User: What is the target?

Reply: It is a YbaY family lipoprotein from Gammaproteobacteria, possibly just one domain of it.

User: These are the sequences, numbered sequentially along each chain rather than by an antibody scheme.

Target: MTDTTQIALNIVYSIGQAEQPAGMTVTLTDITHADKAKTVFATGANSAPSSPCAYTFNIDKSTIVFGNQYQVTVNVKTDAGTQYQDTRTFSLVADNDAHVFGLKLSRQ

Starting nanobody: EVKLVESGGGLVQPGGSLRLSCAASGSTFIFLYMGWYRQTPGKQRDLVADISKDGSTDYGDSVKGRFTISRDNTKNTVYLQMNSLKPEDTAVYYCYGFSEYSPIYWGQGTQVTVSS

Here is the predicted structure of the unmutated complex.
């Protein structure tokens, strides 16, 4: 069993009255060097939970450089094709086993 | 311990007004967003309105133009002015708040009933 760190996202969005959430993507990218950006986590689903929702994932600590700059992005797509997105940039701190972020998705 | 306490709910006739308040206590930080969701029996919670600490607002479609959200960052308090109330506004209204690095905090809810 590999040693992991947890990322917990608390996600808020508001969809237009005639739409339903239809898909969600979450990515985590090391952006310390813009020309060498590296995705360290990615997922996609053909459904999205209703707002508000929680999304928790684990990353292998061996894929992370503590002190580097990371970007988490959440995108929700509706059955009408509308997209809602938020992004958070942060550094992972070596002495933290869990990271919690609040995101408010805005229409793109 | 962070606590959110709602006040101002009650019974009102259609066309009437109510003002909800929600104060955060036990917080050493200012919330990035504060606002309300509401829930009617048999339905999921719906966003009513929220406001960022910088004043940006978001409203649910069914309340735009009738409700106004505001906040006082020095009191870590959010207000919802509800005008032109309709029976479909009847719900439990839940205050919420979160910061960049916190979970979402919720109040226990306050009942708003709009009935002739």
């Amino acid at each position: 069993m590999t040693d992991t760190t947890q990322i917990a996202l608390n996600i808020v969005y508001s969809i237009g009255q005639a739409e339903q959430p239809a898909g969600m993507t979450v990515t985590l990218t090391d952006i310390t060097h813009a020309d060498k950006a590296k995705t360290v986590f990615a997922t996609g689903a053909n459904s999205a939970p209703s707002s508000p929702c929680a999304y928790t994932f684990n990353i292998d600590k061996s894929t992370i450089v503590f002190g580097n700059q990371y970007q988490v992005t959440v995108n929700v797509k509706t059955d009408a094709g509308t997209q809602y997105q938020d992004t958070r940039t942060f550094s992972l701190v070596a002495d933290n086993d869990a990271h919690v972020f609040g995101l408010k998705l805005s229409r793109q | 311990e962070v606590k959110l306490v709602e006040s101002g709910g009650g019974l009102v006739q259609p066309g009437g007004s109510l003002r909800l308040s929600c104060a955060a206590s036990g917080s050493t930080f200012i919330f990035l967003y504060m606002g309300w969701y509401r829930q009617t029996p048999g339905k999921q919670r719906d966003l009513v309105a929220d406001i960022s600490k910088d004043g940006s607002t978001d409203y649910g479609d069914s309340v735009k133009g009738r409700f106004t959200i505001s906040r006082d960052n020095t009191k870590n308090t959010v207000y919802l002015q509800m005008n032109s109330l309709k029976p479909e506004d009847t719900a439990v209204y839940y205050c919420y708040g979160f910061s960049e690095y916190s979970p979402i905090y919720w109040g226990q809810g306050t009942q708003v009933t709009v009935s002739s």

Where is the site?

Reply: It spans target strand residues Asn10, Val12, Arg88 and Val100 to Lys104, plus loops around Ser14 and Pro52. Every structure and binding outcome here comes from computation rather than experiment.

User: The starting nanobody is our baseline. Its Tyr33 packs against target Lys104, Tyr96 grazes target Val12, and Tyr101 rests on target Phe101. Is Y33Q+Y96W+Y101F likely to hurt the interaction?

Reply: Yes, the predicted damage is large. No reliable pose emerges, and the three replacements cannot be judged separately.

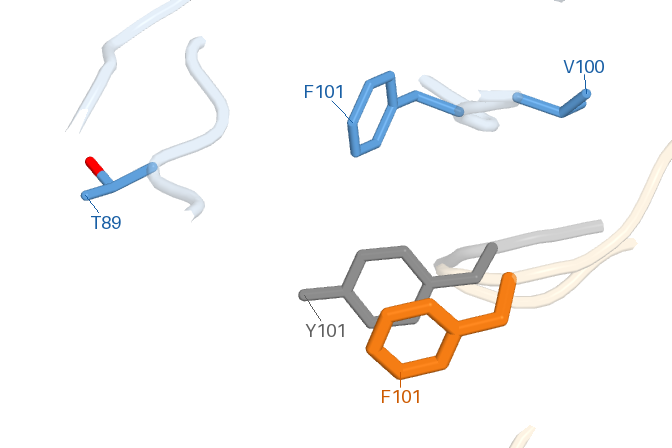
Y101F overlaid on the baseline pose near target Val100 and Phe101, with old side chains gray, new ones orange and target residues blue. Each close-up shows one of several predicted models, with close polar atoms joined by dashes; the description keeps to bonds found in a majority of the models.

User: Leu32 skims target Arg88, Asp50 forms a salt bridge with target Lys104, and Ile104 contacts target Asn10. Is binding preserved in L32Q+D50Y+I104T?

Reply: No, predicted binding falls sharply, with no dependable placement. Losing the charge opposite the lysine may contribute.

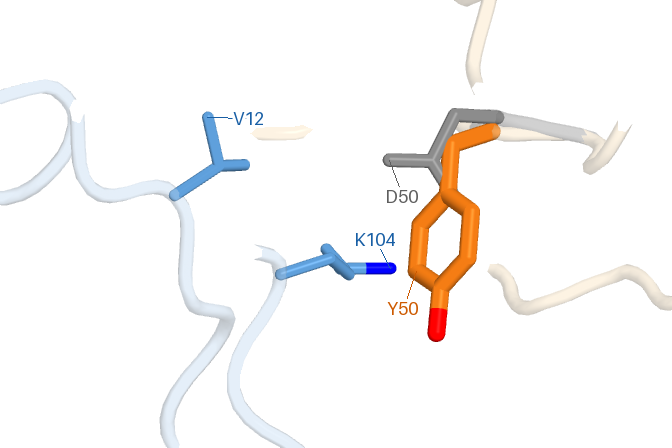
D50Y overlaid near target Val12 and Lys104.

User: Asp58 also pairs with target Lys104, Glu100 hydrogen-bonds to target Arg88 and Gly102, and Ile104 meets target Asn10. Does D58Q+E100Q+I104Y hold on more tightly?

Reply: Seemingly not; its modelled grip loosens greatly and its pose is uncertain. Removing two acids from a site with two basic residues could be costly.

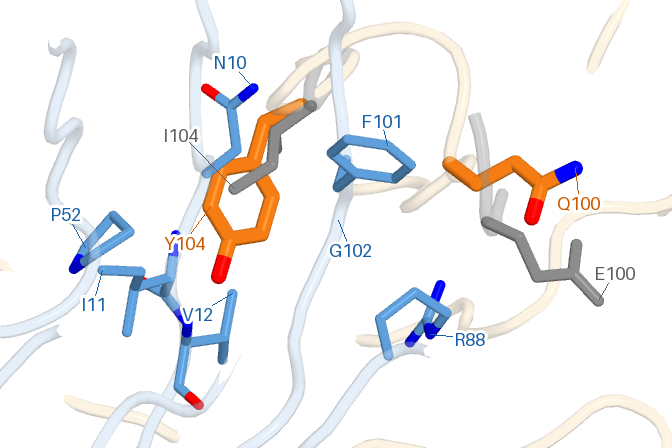
I104Y and E100Q overlaid near target Asn10 and Arg88.

User: Tyr33, Tyr96 and Glu100 lie by target Lys104, Val12 and Arg88, respectively. Does Y33E+Y96V+E100M bind less or more avidly?

Reply: Much less avidly, by prediction, with no convincing pose. An extra acid near the lysine apparently cannot offset changes that include losing two aromatic rings.

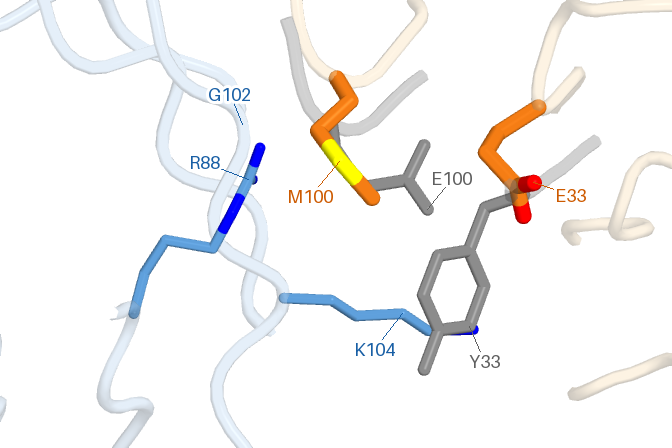
E100M and Y33E near target Arg88 and Lys104.

User: Glu100 leans on target Arg88, while Ser102 and Pro103 brush target Asn10 and Val100. Does the nanobody bind better with E100W+S102L+P103E?

Reply: No, it is predicted to be far worse, and its placement is unresolved. Added bulk and a lost proline might reshape the CDR3 loop.

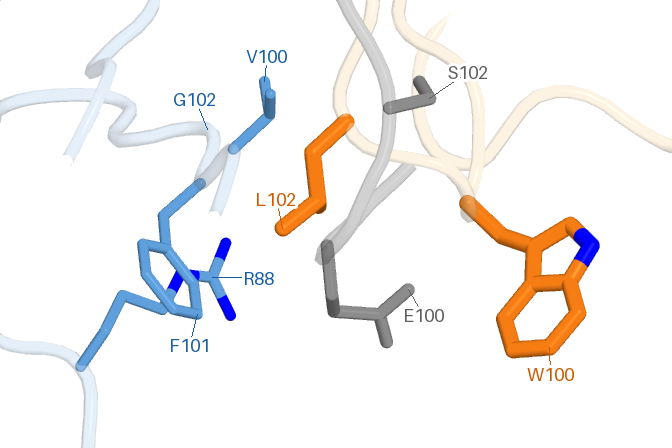
S102L and E100W near target Arg88 and Gly102.

User: Tyr33 contacts target Lys104, Phe98 covers target Val12, Gly102 and Leu103, and Pro103 grazes target Val100. Is Y33W+F98R+P103Y likely to hurt?

Reply: Yes, severely in the prediction, which gives no trustworthy pose. Arginine may fit poorly on that largely nonpolar patch, though it is not tested alone.

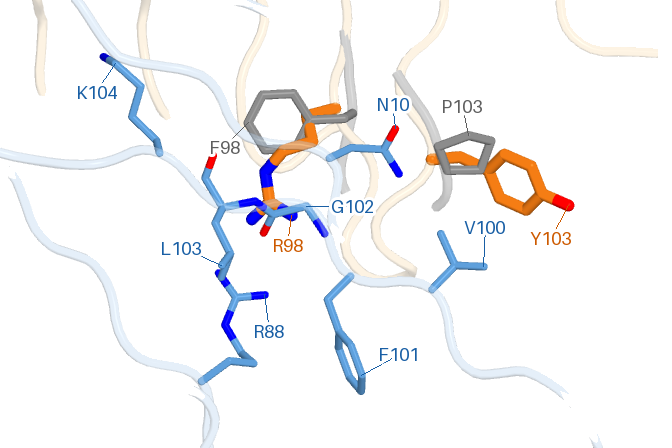
F98R and P103Y overlaid near target Val100 and Leu103.

User: Tyr101 packs against target Phe101. Is binding preserved in Y101G?

Reply: Preserved and improved, according to the prediction, so this mutant becomes the baseline. Gly101 hardly touches the target, but binder Leu32, Arg45 and Tyr96 now pack against target Arg88, Pro52 and Val12, respectively. Glu100 loses its backbone bond to target Gly102. Glycine's small size and flexibility may let the loop settle differently.

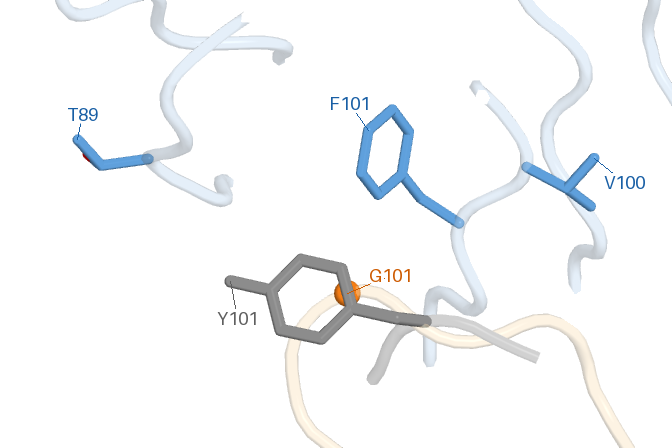
Y101G near target Val100 and Phe101.

User: Leu32 now rests on target Arg88, Asp50 pairs with target Lys104, and Ser102 shares a backbone bond with target Gly102. Does L32D+D50E+S102Y hold on more tightly?

Reply: Seemingly not; the computed grip is far looser, with no reliable pose. Glutamate keeps the charge at position 50, so its extra length or the other replacements may be responsible.

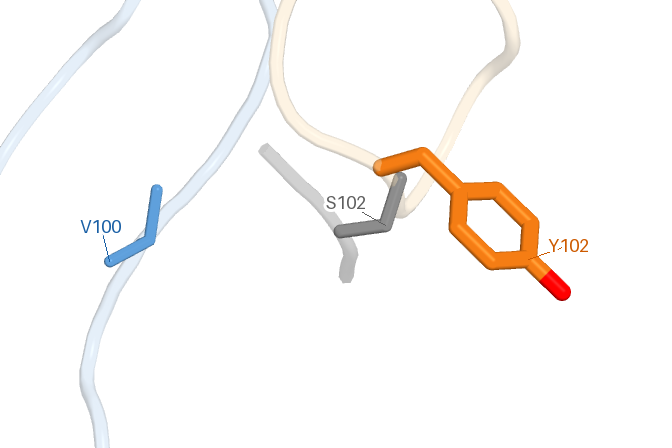
S102Y near target Val100.

User: Glu100 and Gly101 only skim the target, while Ile104 packs against target Asn10, Val12 and Gly102 and bonds to Asn10 through its backbone. Does E100Y+G101D+I104A bind less or more avidly?

Reply: Far less avidly, in the model. All three new residues merely brush the target, and binder Leu32, Tyr37 and Asp61 lose contacts too. Alanine is probably too short to replace the isoleucine's packing, though its share is unknown.

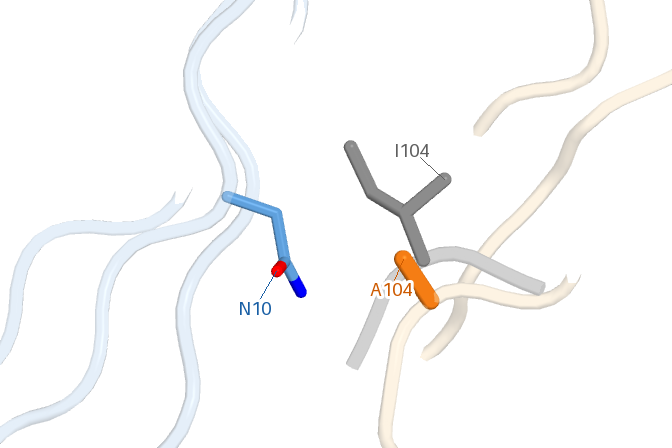
I104A near target Asn10, with the baseline laid onto the new pose.

User: Tyr33 touches target Lys104, Tyr96 target Val12, and Phe98 target residues 102 to 104. Is binding better with Y33M+Y96Q+F98V?

Reply: No, it is expected to be much worse, and no pose is dependable. Removing three rings together may leave too little packing surface.

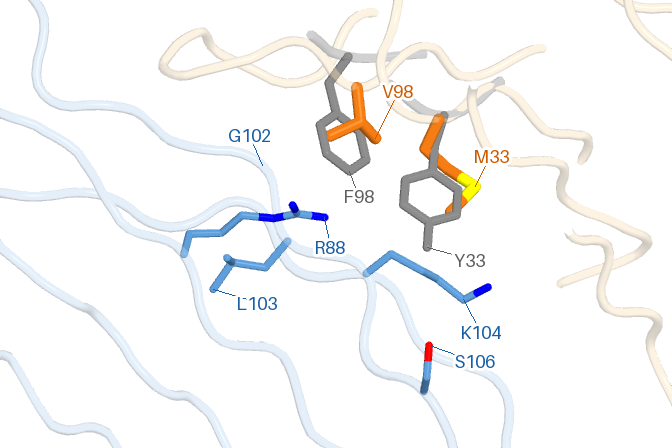
F98V and Y33M overlaid near target Leu103 and Lys104.

User: Tyr33 and Phe98 both reach target Lys104, and Glu100 grazes target Arg88 and Thr89. Is Y33F+F98L+E100D likely to hurt?

Reply: No, it is predicted to help, and becomes the baseline. Phe33 keeps the lysine contact, and Leu98 packs against target Asn10, Val12, Gly102 and Leu103. Asp100 forms a salt bridge with target Arg88, rests on target Phe101 and bonds to the backbone of target Gly102. Binder Gly101 and Ser102 gain backbone bonds to target Val100 and Asn10, while Leu32, Tyr37 and Arg45 lose some packing. The shorter acid and flexible leucine may seat the loop closer, but neither earns separate credit.

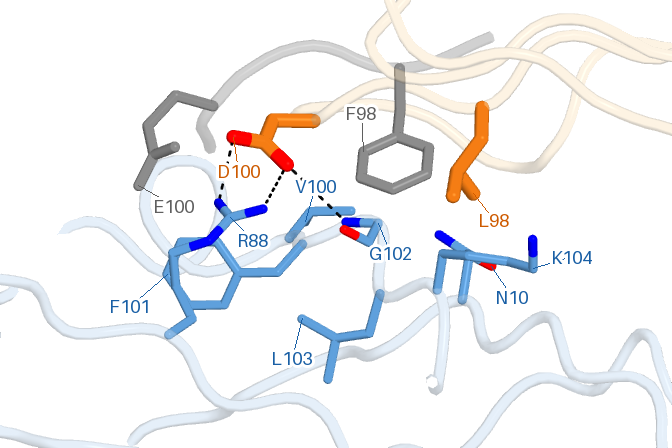
F98L and E100D near target Asn10, Arg88 and Gly102.

User: Leu32 and Ser99 both brush target Gly102, and Ile104 packs against target Asn10 and Pro52. Is binding preserved in L32P+S99R+I104V?

Reply: Predicted binding is preserved and improved, so all three carry forward. Pro32 makes no steady contact, Arg99 and Val104 touch only lightly, and Leu98 adds packing on target Lys104. These contacts do little to explain the gain.

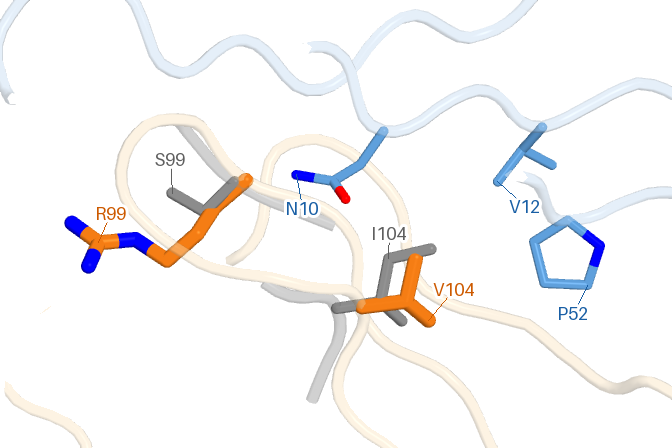
I104V and S99R near target Asn10, Val12 and Pro52.

User: Asp100 engages target Arg88, Phe101 and Gly102. Does D100N hold on more tightly?

Reply: Seemingly not; the predicted grip weakens drastically, leaving no credible pose. Asparagine is similar in size but neutral, which suggests that the charge facing the arginine matters.

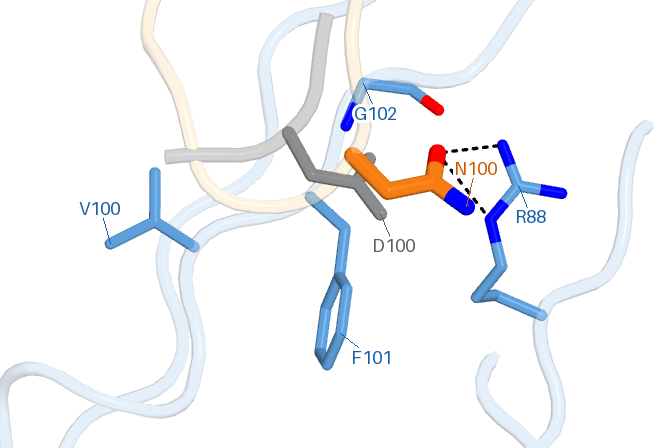
D100N near target Arg88 and Gly102.

User: Asp58 pairs with target Lys104, Tyr96 contacts target Val12, and Asp100 pairs with target Arg88. Does D58R+Y96P+D100N bind less or more avidly?

Reply: Much less avidly, as modelled, with its placement uncertain. D100N could account for that alone, though arginine may also repel the lysine.

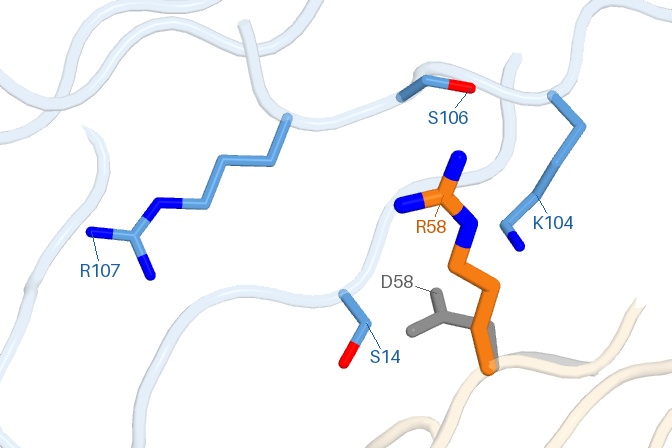
D58R overlaid near target Ser14 and Lys104.

User: Phe33 meets target Lys104, Leu98 spans target Val12 and Leu103, and Asp100 pairs with target Arg88. Is binding better with F33Y+L98F+D100Y?

Reply: No, it is computed to be far worse, with no settled pose. Tyr33 and Phe98 both occur in earlier baselines, making the lost acid the likeliest cause.

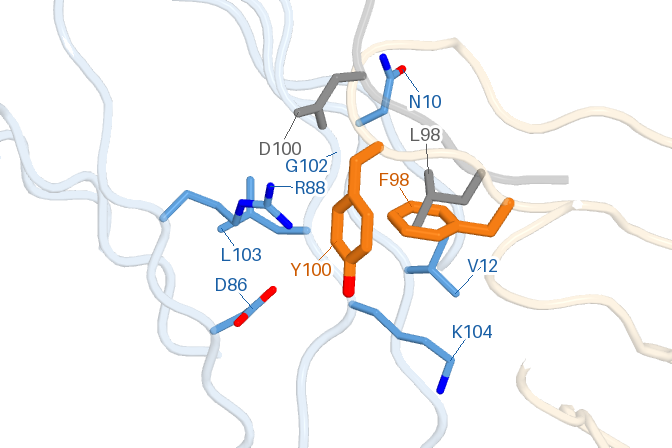
L98F and D100Y near target Val12 and Arg88.

User: Tyr59 skims target Ser14, Asp100 faces target Arg88, and Gly101 shares a backbone bond with target Val100. Is Y59I+D100N+G101R likely to hurt?

Reply: Yes, the expected loss is large, and the pose unreliable. With D100N present, little can be learned about the other two.

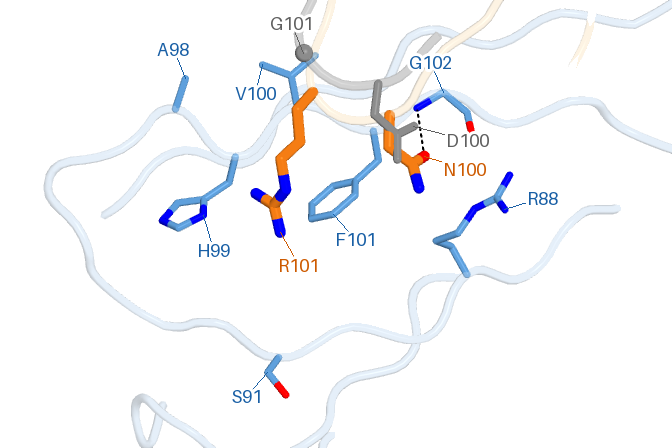
D100N and G101R near target Arg88 and Val100.

User: Asp50 both packs against target Lys104 and forms a salt bridge with it. Is binding preserved in D50W?

Reply: No, predicted binding drops steeply, with no convincing placement. Tryptophan removes the charge and adds bulk, and either could disrupt the lysine's surroundings.

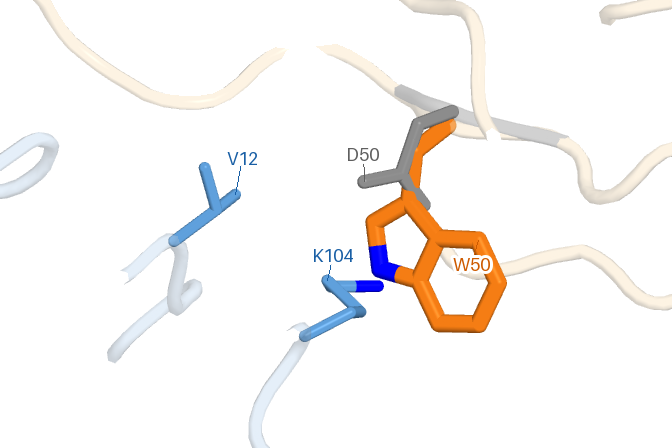
D50W overlaid near target Val12 and Lys104.

User: Phe33 and Asp50 flank target Lys104, and Ser102 bonds to target Asn10 through its backbone. Does F33L+D50T+S102G hold on more tightly?

Reply: Seemingly not; the modelled grip is much looser and the pose unresolved. Threonine is small, hinting that position 50 needs more than compactness, but the other replacements cloud this.

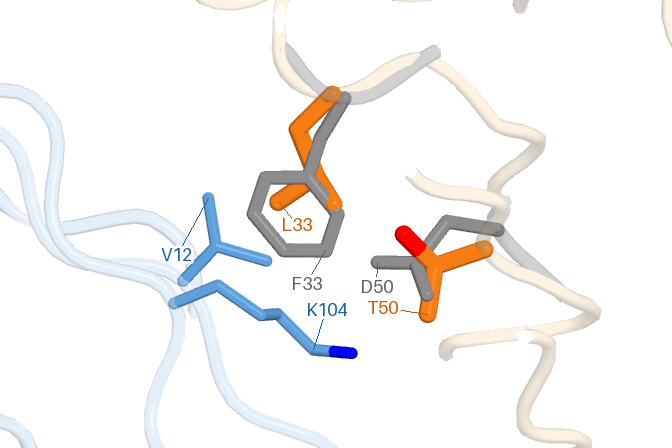
D50T and F33L overlaid near target Val12 and Lys104.

User: Phe33 lies against target Lys104. Does F33Y bind less or more avidly?

Reply: About equally avidly, by prediction, so the baseline stands. Tyr33 makes the same contact, suggesting that the ring does the packing and the hydroxyl matters little.

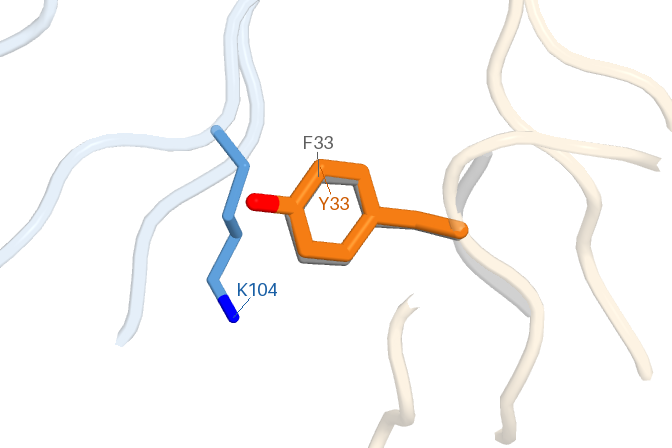
F33Y near target Lys104.

User: Which design is best overall?

Reply: The one carrying L32P+Y33F+F98L+S99R+E100D+Y101G+I104V. It is predicted to bind far better than the start, with a confidently modelled interface.

Its sequence: EVKLVESGGGLVQPGGSLRLSCAASGSTFIFPFMGWYRQTPGKQRDLVADISKDGSTDYGDSVKGRFTISRDNTKNTVYLQMNSLKPEDTAVYYCYGLRDGSPVYWGQGTQVTVSS

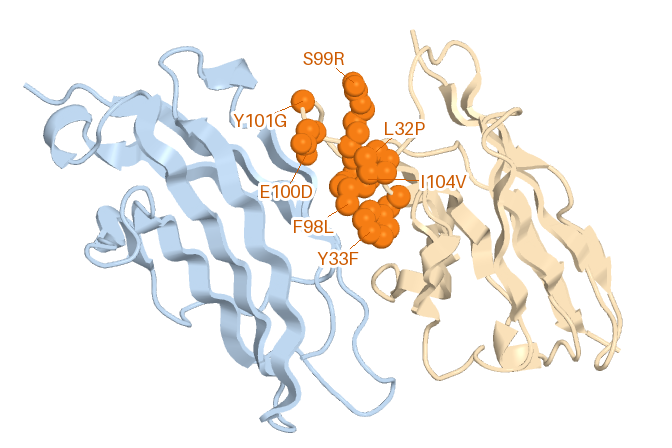
The final complex, with the target pale blue, the binder pale orange and side chains that differ from the start as orange spheres.

User: What does this target want from a binder?

Reply: The predictions favor acids facing its two basic residues: binder Asp100 at target Arg88, and Asp50 and Asp58 at target Lys104, with Phe or Tyr at position 33 alongside. Single replacements support Asp100 and Asp50, whereas Asp58 changes only in combinations.

They also favor a compact CDR3 stretch along the target strands, with nonpolar Leu98 over target Val12 and Leu103, and Gly101 and Ser102 making backbone bonds. Binder Tyr96 adds packing on target Val12, while framework Tyr37, Leu47 and Trp106, together with Asp61, contact the target loops.

They argue against neutralizing Asp100, putting bulk at position 50 or restoring tyrosine at 101 and, less certainly, against removing several aromatic contacts at once.